# Reading the interface between a minibinder and a TniQ family protein

The surface this binder covers is a largely hydrophobic stretch of loops and helices, flanked by charged side chains. It belongs to a TniQ family protein from Mycobacterium intracellulare, and the 71-residue minibinder lays two helices across it.

Target sequence: MPPRTLPIRVAPVPGEALESWLGAIARRLETPWGHLLAALEPTPADPPGLVRENLTACLHTREAAAIAHATGIWQAAVEASTLGHYDGHLITVDRSTGRVRSTWKSVRSRFCPQCLRVSNGRWQLSWRLPWIFTCQVHSCLLVDVCPECAMFQRVMPWWLRAHEIPDLCRCSRNIELDGEKRRCLGDLAYAAMPYLARQHPIMLAQCGTAPSSVDSRGVIFRPRLRLVFGAVRTLSG

Starting binder: DFLEDLKEYYKAAMELFKDIYEQIKNSNKSEKEKKWLYKQLLSIIYDSYGFMKVLLKEYAKENGIKDFDEL

In silico complex, binder last:
């Protein structure tokens, strides 16, 4: 395990998106997001670094190594927390530019309000996958938009700073209230969501599409959906 | 096999969406809250159709099925 260089340890939540975890570190250090990123990539590089604008999508090997060194986390875990982990499987990541494409919708994040509450604002990488729409942990649907302004959340690439206020709406538009324009700042952790009254095969099938996920529970669709999603992602085993 | 798996996925998804619709309909929430929840459900339903279309296109390509893009 490489030596850490940051003075504070913040463990990633299992399955957490890289930008969410780094945001938690920045909040714990009480430092602006940009200052943390500068510490992780201190010099210009050729090719240009991805960490400043595209870290949600992917990282160069050297950037993942630098983050691993600074935080004490294995480099493979850092790399698995970006969308590049899913490249070639229903999404495409251009590793030279960090651009992500999906053939049927823009890349944004759904969220589970209860997960946000219990984790103090930590976001899952899988919530950005277009085919993931349930939260297995809380047996509910994921929420797609802010309940106050109806805007999509964490749309790539430009709301990376939203992880400074991880449980609040950070849309690009001011809203009007009583003739005044202001930021929404709706509370995502308290958005209403439907709970699933019983176990459904879809929830378990979606769990089986997570990285390195092998669900030991019997699911009527899991083996066949894993073959489909396995063709989309490299099977772990 | 793949087509049967996809068929079973659709059946399970429709059952799930129906259960959620009934839960919203029968809840004590205001009509404004119900409308918002229906919009969330509809968004998920549309994404599910988009996902299935992508899977069908990939299947058609792997099996040499022509003219699928015309659907």

All structures and effects here come from computational prediction, so real binding may differ. Each candidate is built on the best design so far, the current lead, and compared with it. Substitutions are always in the binder.

## Candidate 1: Asp5Glu

Asp5, in the binder's first helix, forms a salt bridge with target Arg224. Binding-wise, the Asp5Glu variant is predicted to be essentially unchanged, so the starting design remains the lead. Glu5 finds no lasting partner, which suggests that this salt bridge contributes little.

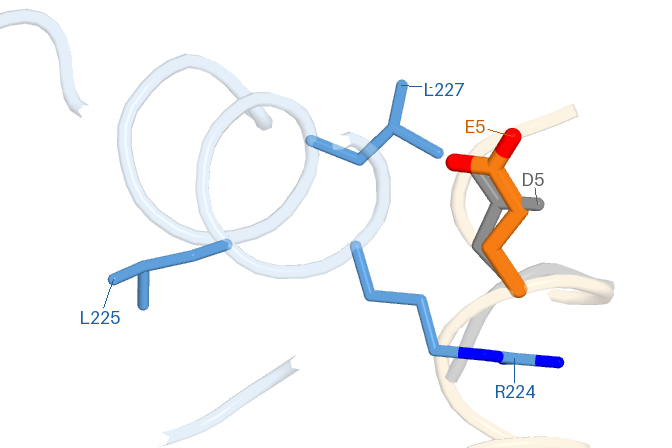
Asp5Glu with target Arg224, Leu225 and Leu227, showing the old side chain in gray, the new one in orange and target residues in blue. Dashes in these pictures mark polar contacts in a single prediction; a bond that most other predictions lack is treated as absent in the text.

## Candidate 2: Tyr9Leu

Tyr9, also in helix 1, rests against target Ile202. The Tyr9Leu variant's affinity is estimated to be lower than the current lead's. Leu9 loses hold of the target and the binder repositions, perhaps because leucine lacks the ring's reach and broad face.

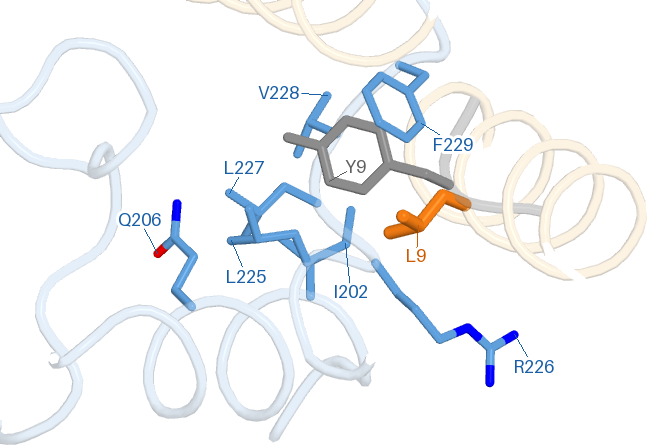
Tyr9Leu near target Ile202, Gln206 and Phe229.

## Candidate 3: Asp19Pro

Asp19, in helix 1, pairs with target Arg198 and hydrogen bonds to His200. Asp19Pro is a predicted loss for binding. Pro19 keeps neither interaction, and the binder shifts. Proline also lacks the backbone NH that a helix needs, so distortion is a likely contributor.

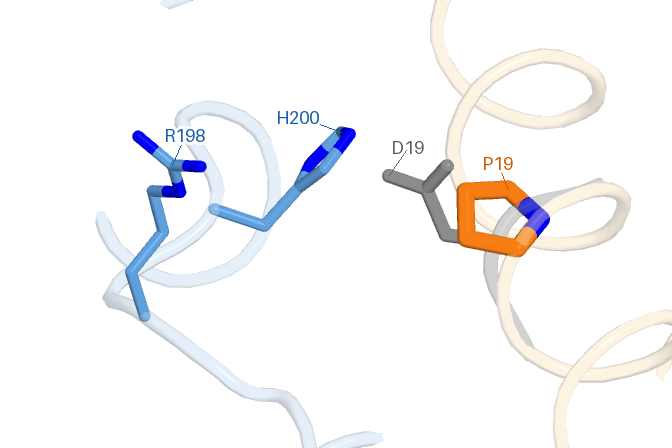
Asp19Pro with target Arg198 and His200.

## Candidate 4: Glu15Asp

Glu15, in helix 1, only grazes target Arg198 and His200. In binding terms, the variant is expected to be about the same, and the lead stands. The shorter Asp15 makes no consistent contact, the binder moves, and its Asp19 loses target Arg198. That charge pair appears dispensable.

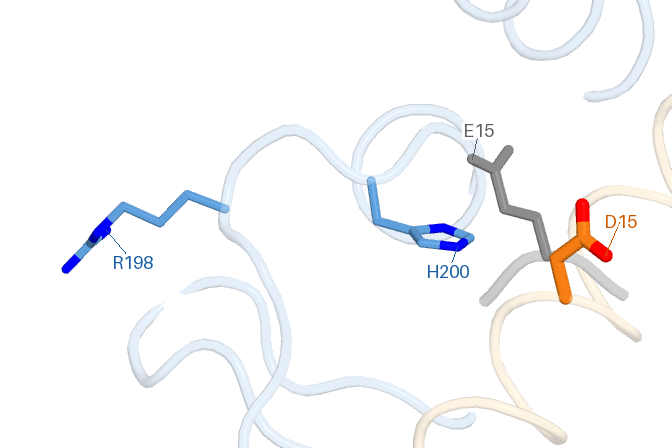
Glu15Asp beside target Arg198 and His200.

## Candidate 5: Trp36His

Trp36, in helix 2, lies across target Val143, Val145, Pro147 and Ala192. The variant's affinity is estimated to exceed the current lead's, so it becomes the new lead.

His36 stays against Pro147 and Ala192 and hydrogen bonds to the Ala192 backbone. Binder Lys32 gains a salt bridge to target Glu148, and binder Gln40 a hydrogen bond to the target's Leu142 backbone. A smaller, polar ring may let the helix settle better against these loops.

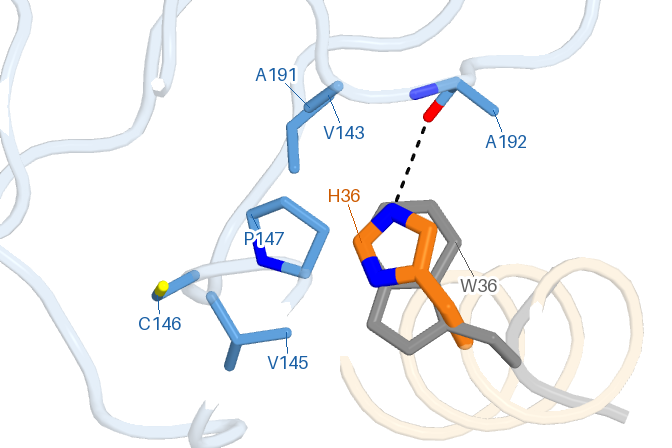
Trp36His among target Val143, Val145, Pro147 and Ala192.

## Candidate 6: Glu8Ala, Tyr9Ile, Leu37Phe, Val54Ser

In the current lead, Glu8 meets target Arg233, and Tyr9 meets Ile202, Phe229 and Val232. On helix 2, Leu37 covers target Ala192 through Pro194, while Val54 contacts Leu90, Thr103 and Trp104. Together, the substitutions are a large predicted loss.

Ala8 hardly reaches the target, Ile9 loses Ile202, Ser54 keeps only Leu90, and Phe37 retains the old partners. Reduced hydrophobic coverage is a plausible cause, though no single substitution can be blamed.

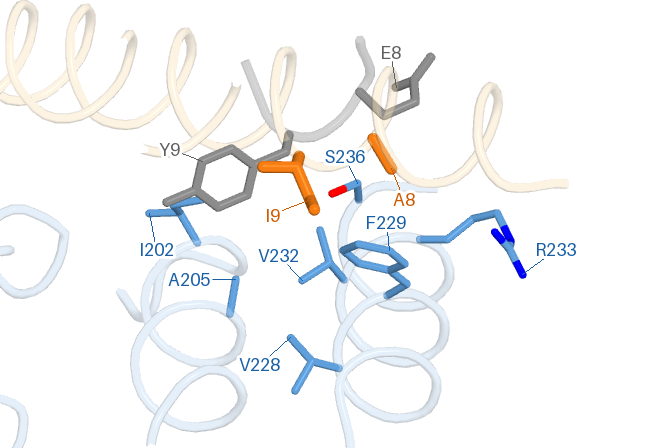
Tyr9Ile and Glu8Ala near target Ile202, Phe229, Val232 and Arg233.

## Candidate 7: Tyr9Leu

This substitution now comes on the His36 background, where Tyr9 spans target Ile202, Phe229 and Val232. Binding-wise, the variant is predicted to be severely impaired. Leu9 keeps Ile202 and Val232 but loses Phe229, and binder Ala12 and Phe17 lose target Ile202 and Phe133, respectively. The ring may help seat the whole helix.

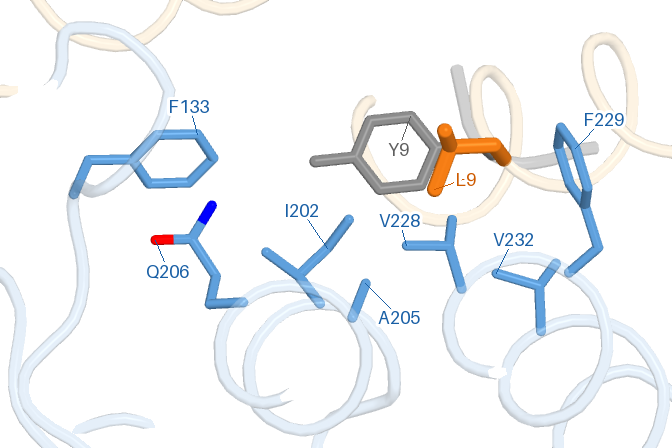
Tyr9Leu with target Phe133, Ile202, Phe229 and Val232.

## Candidate 8: Tyr9Val

Valine replaces the same tyrosine between target Ile202, Phe229 and Val232. Estimated affinity is far below the current lead's. Val9 reaches Phe229 and Val232 but misses Ile202, as does binder Ala12. Hydrophobicity alone seems insufficient here: shorter aliphatic side chains cover only part of the patch.

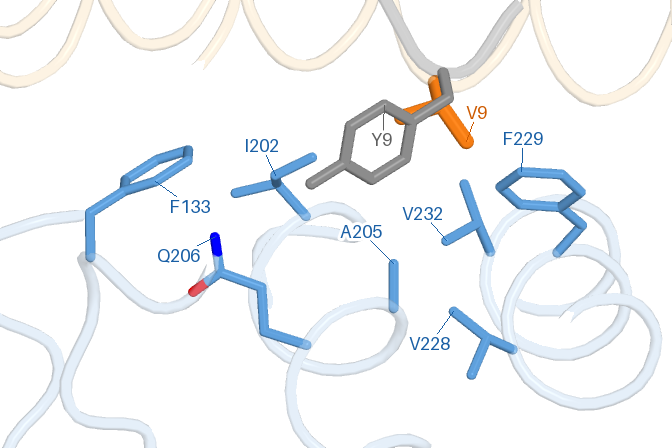
Tyr9Val with target Ile202, Phe229 and Val232.

## Candidate 9: Ile20Leu, Leu55Arg, Glu58Asp, Glu62Ile

Ile20 sits against target Leu141 and Pro194, Leu55 touches target Phe229, and neither glutamate has a regular partner. The set is predicted to be binding-neutral and is not carried forward.

Leu20 keeps the same neighbors. Arg55 meets target Leu90 and hydrogen bonds to the Leu227 backbone, Asp58 brushes Leu90, and Ile62 finds Val232. The binder shifts and its Asp47 loses target Arg108, so gains and losses may cancel.

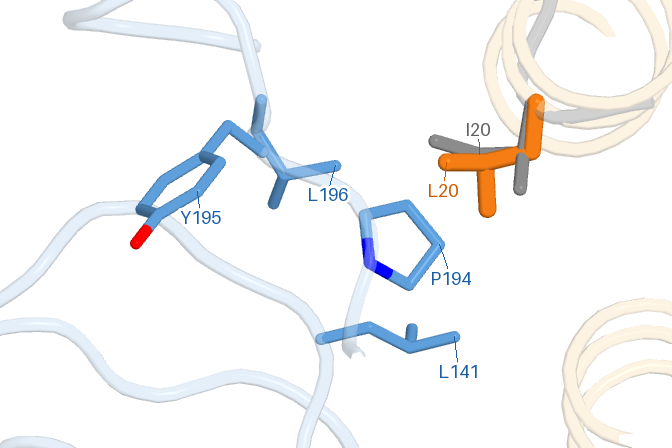
Ile20Leu beside target Leu141 and Pro194.

## Candidate 10: Asp5Glu, Ala13Asn, Asp47Ser, Glu58Asp

Asp5 contacts target Phe229 and Arg233, Ala13 grazes target Ile202, and Glu58 is unengaged. Asp47, in helix 2, forms salt bridges with target Lys105, Arg108 and Arg110. For binding, this variant is expected to be impaired.

Glu5 moves to target Leu225 and Arg226, while Asn13 and Asp58 make only glancing contact. Ser47 keeps just a hydrogen bond to Arg110. Removing the negative charge from that basic cluster is a likely cost, though it is not tested alone.

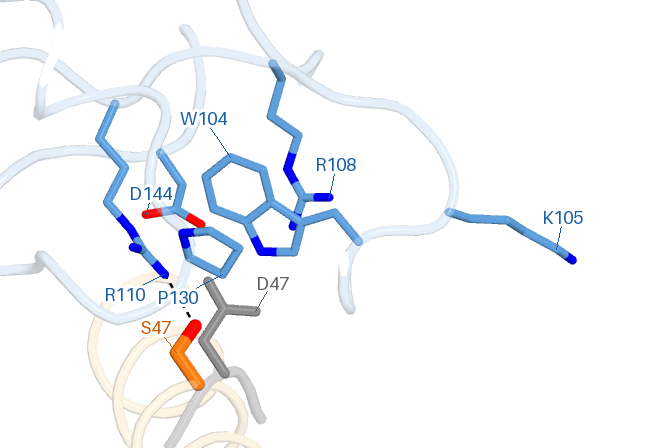
Asp47Ser facing target Lys105, Arg108 and Arg110.

## Candidate 11: Gly50Leu

Gly50, in helix 2, scarcely reaches target Trp104. The variant's estimated affinity is higher than the current lead's, and it takes over with both His36 and Leu50. Leucine now lies against the tryptophan ring. It probably fills space that glycine leaves empty, and it also favors a helix much more strongly.

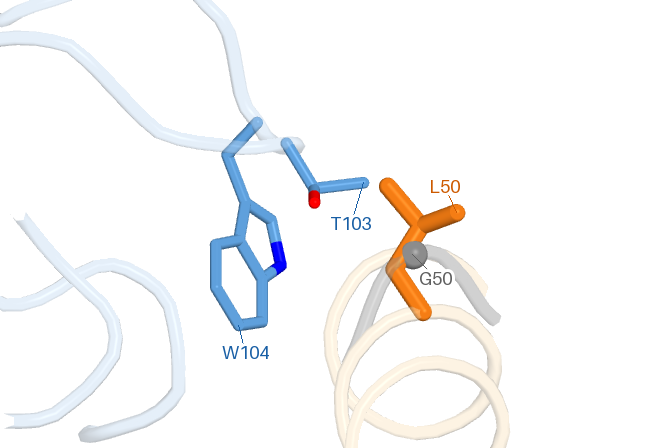
Gly50Leu next to target Thr103 and Trp104.

## Candidate 12: Asp5Glu

In the new lead, Asp5 leans on target Leu227. Asp5Glu is predicted to be binding-neutral, leaving the lead in place. Glu5 touches the same leucine. This position's partners vary from model to model, which suggests a loosely held edge of the interface.

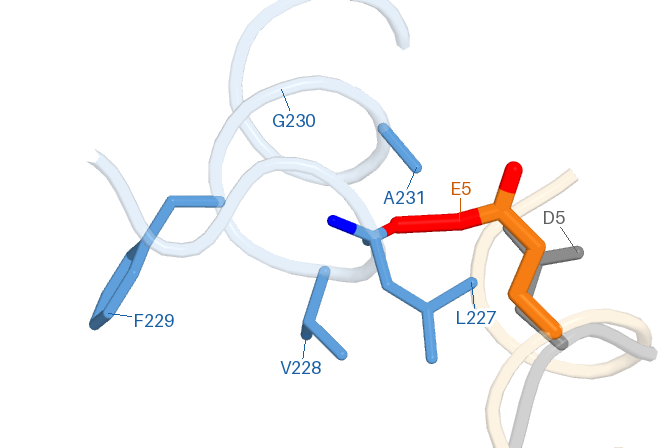
Asp5Glu near target Leu227, Val228 and Phe229.

## Candidate 13: Asp5Glu, Ala13Leu, Leu37Met, Ser43Asn

Asp5 contacts target Leu227, Ala13 skims Ile202, Leu37 meets Ala192 and Pro194, and Ser43 hydrogen bonds to Asp144. Binding-wise, the variant is predicted to be improved, and all four substitutions carry forward.

Leu13 bridges target Phe133 and Ile202, and Met37 adds target Met193. Asn43 keeps the hydrogen bond while reaching target Phe152, and Glu5 makes only light contact. Since Asp5Glu alone looks neutral, fuller packing by the other three is the likelier explanation, but their shares cannot be separated.

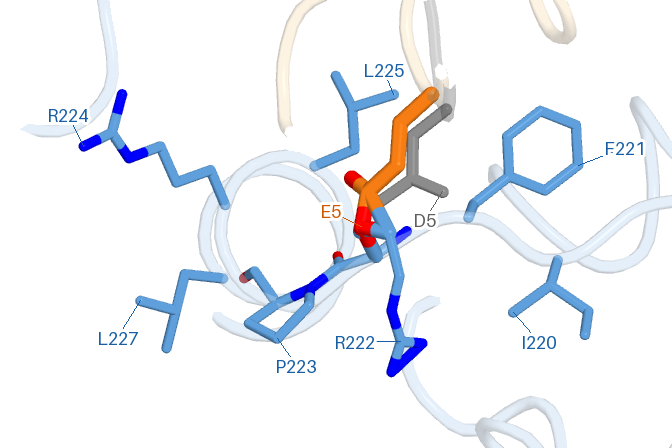
Asp5Glu near target Ile220, Phe221, Arg224 and Leu225.

## Candidate 14: Leu13Tyr

Leu13 sits between target Phe133 and Ile202. The Leu13Tyr variant's affinity is estimated to fall below the current lead's. Tyr13 keeps both partners, but binder Tyr9, one turn away, loses Ile202. A second large ring may crowd this spot.

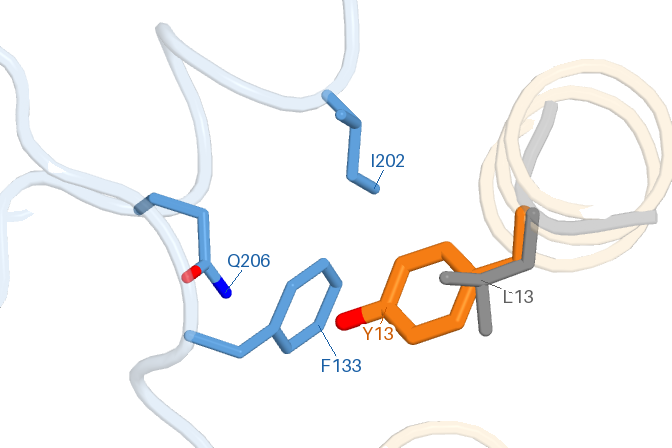
Leu13Tyr with target Phe133, Ile202 and Gln206.

## Candidate 15: Glu8Tyr, Tyr9Asp, Glu33Leu, Gln40Arg

Glu8 brushes target Ile220 and Phe221, and Glu33 brushes Ala192. Tyr9 contacts target Ile202, Ala205 and Phe221, while Gln40 touches Val143 and hydrogen bonds to the Leu142 backbone. The combination is a large predicted loss.

The binder shifts, with Tyr8 on target Arg224, Asp9 on Leu225 and Val228, and Leu33 on Ala192. Arg40 keeps Val143 but loses the hydrogen bond. Trading the ring at position 9 for a charge among hydrophobic residues is a likely culprit, though the others may contribute.

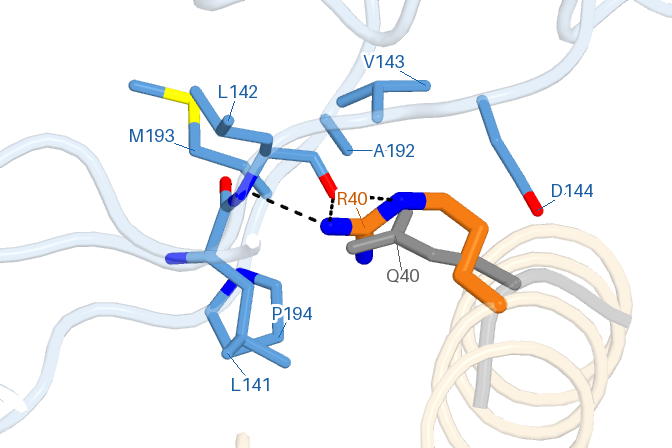
Gln40Arg beside target Leu142, Val143 and Asp144.

## Candidate 16: Ala12Asp

Ala12, in helix 1, touches target Ile202. Binding is expected to be roughly unchanged, so the lead stays. Asp12 keeps Ile202 and adds target Pro201. The position is probably exposed enough for the carboxylate to remain in water.

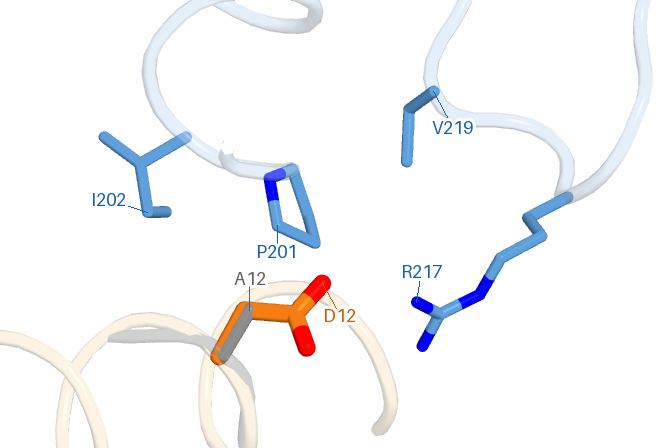
Ala12Asp near target Pro201 and Ile202.

## Candidate 17: Phe17Ile, Met37Phe, Asp47Leu, Val54Pro

Phe17 contacts target Phe133, Met37 covers Ala192 through Pro194, and Val54 touches Thr103. Asp47 pairs with target Arg108 and Arg110 beside Trp104 and Pro130. This variant's estimated affinity is much lower than the current lead's.

The binder moves, Ile17 and Pro54 disengage, Phe37 keeps only Pro194, and Leu47 keeps only Trp104. Lost salt bridges, thinner packing and a proline within helix 2 could each be responsible.

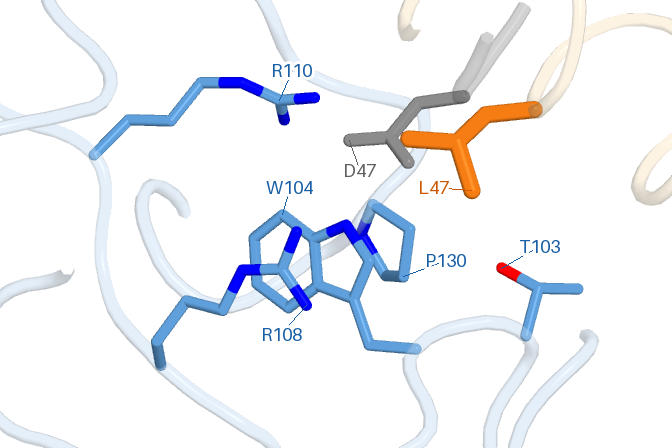
Asp47Leu facing target Trp104, Arg108 and Arg110.

## Candidate 18: Glu33Lys, Asp47Ala, Ser48Asp, Leu55Asn

Glu33 and Ser48 lightly touch target Ala192 and Phe133, respectively. Asp47 holds the target's Arg108 and Arg110, and Leu55 rests on target Leu90. The set is a large predicted loss for binding.

In the shifted complex, Lys33 pairs with target Glu148 and Asn55 meets Leu225. Ala47 and Asp48 both lie against target Phe133, which binder Leu13 and Leu16 lose. Moving the acid along by one residue does not restore the arginine pairing and puts charge on an aromatic surface, both plausible costs.

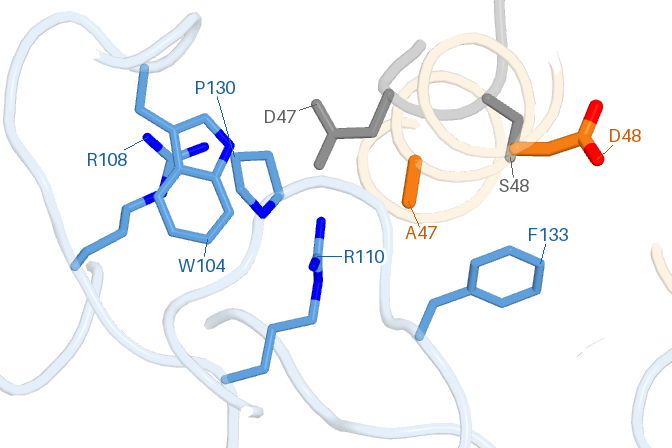
Asp47Ala and Ser48Asp with target Arg108, Arg110 and Phe133.

## What this target wants from a binder

The best design overall is candidate 13, combining Asp5Glu, Ala13Leu, Trp36His, Leu37Met, Ser43Asn and Gly50Leu. It is predicted to bind far better than the starting design, with a confidently modelled interface.

Final binder: DFLEELKEYYKALMELFKDIYEQIKNSNKSEKEKKHMYKQLLNIIYDSYLFMKVLLKEYAKENGIKDFDEL

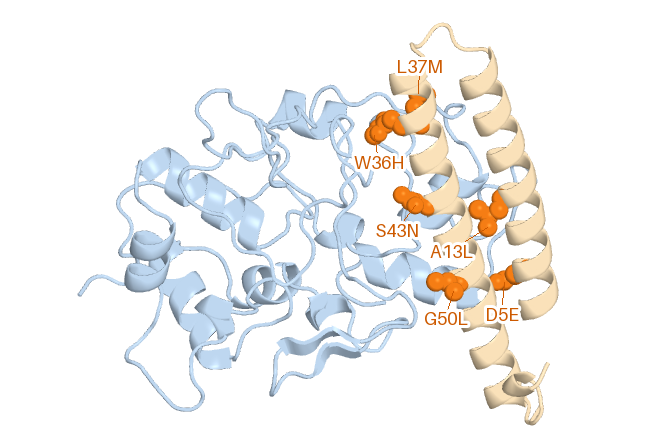
The final complex, with the target in pale blue, the binder in pale orange and side chains that differ from the start as orange spheres.

On helix 1, the predictions favor tyrosine at position 9 against target Ile202, and leucine over tyrosine at 13. Binder Leu16, Phe17 and Ile20 extend this hydrophobic face across target Phe133, Leu141 and Pro194.

On helix 2, they favor histidine over tryptophan at 36 and leucine over glycine at 50, where binder Leu50 and Phe51 cover target Trp104. Binder Gln40 and Asn43 supply hydrogen bonds to the target's Leu142 backbone and Asp144, and Met37 covers its Ala192 to Pro194 loop. Aspartate at 47 suits target Arg108 and Arg110: every candidate lacking it fares worse, although each also carries other substitutions.

Positions 5, 12 and 15 tolerate the acidic replacements tried. The predictions argue against smaller side chains at 9, prolines within the helices and, more tentatively, charges on the central hydrophobic patch.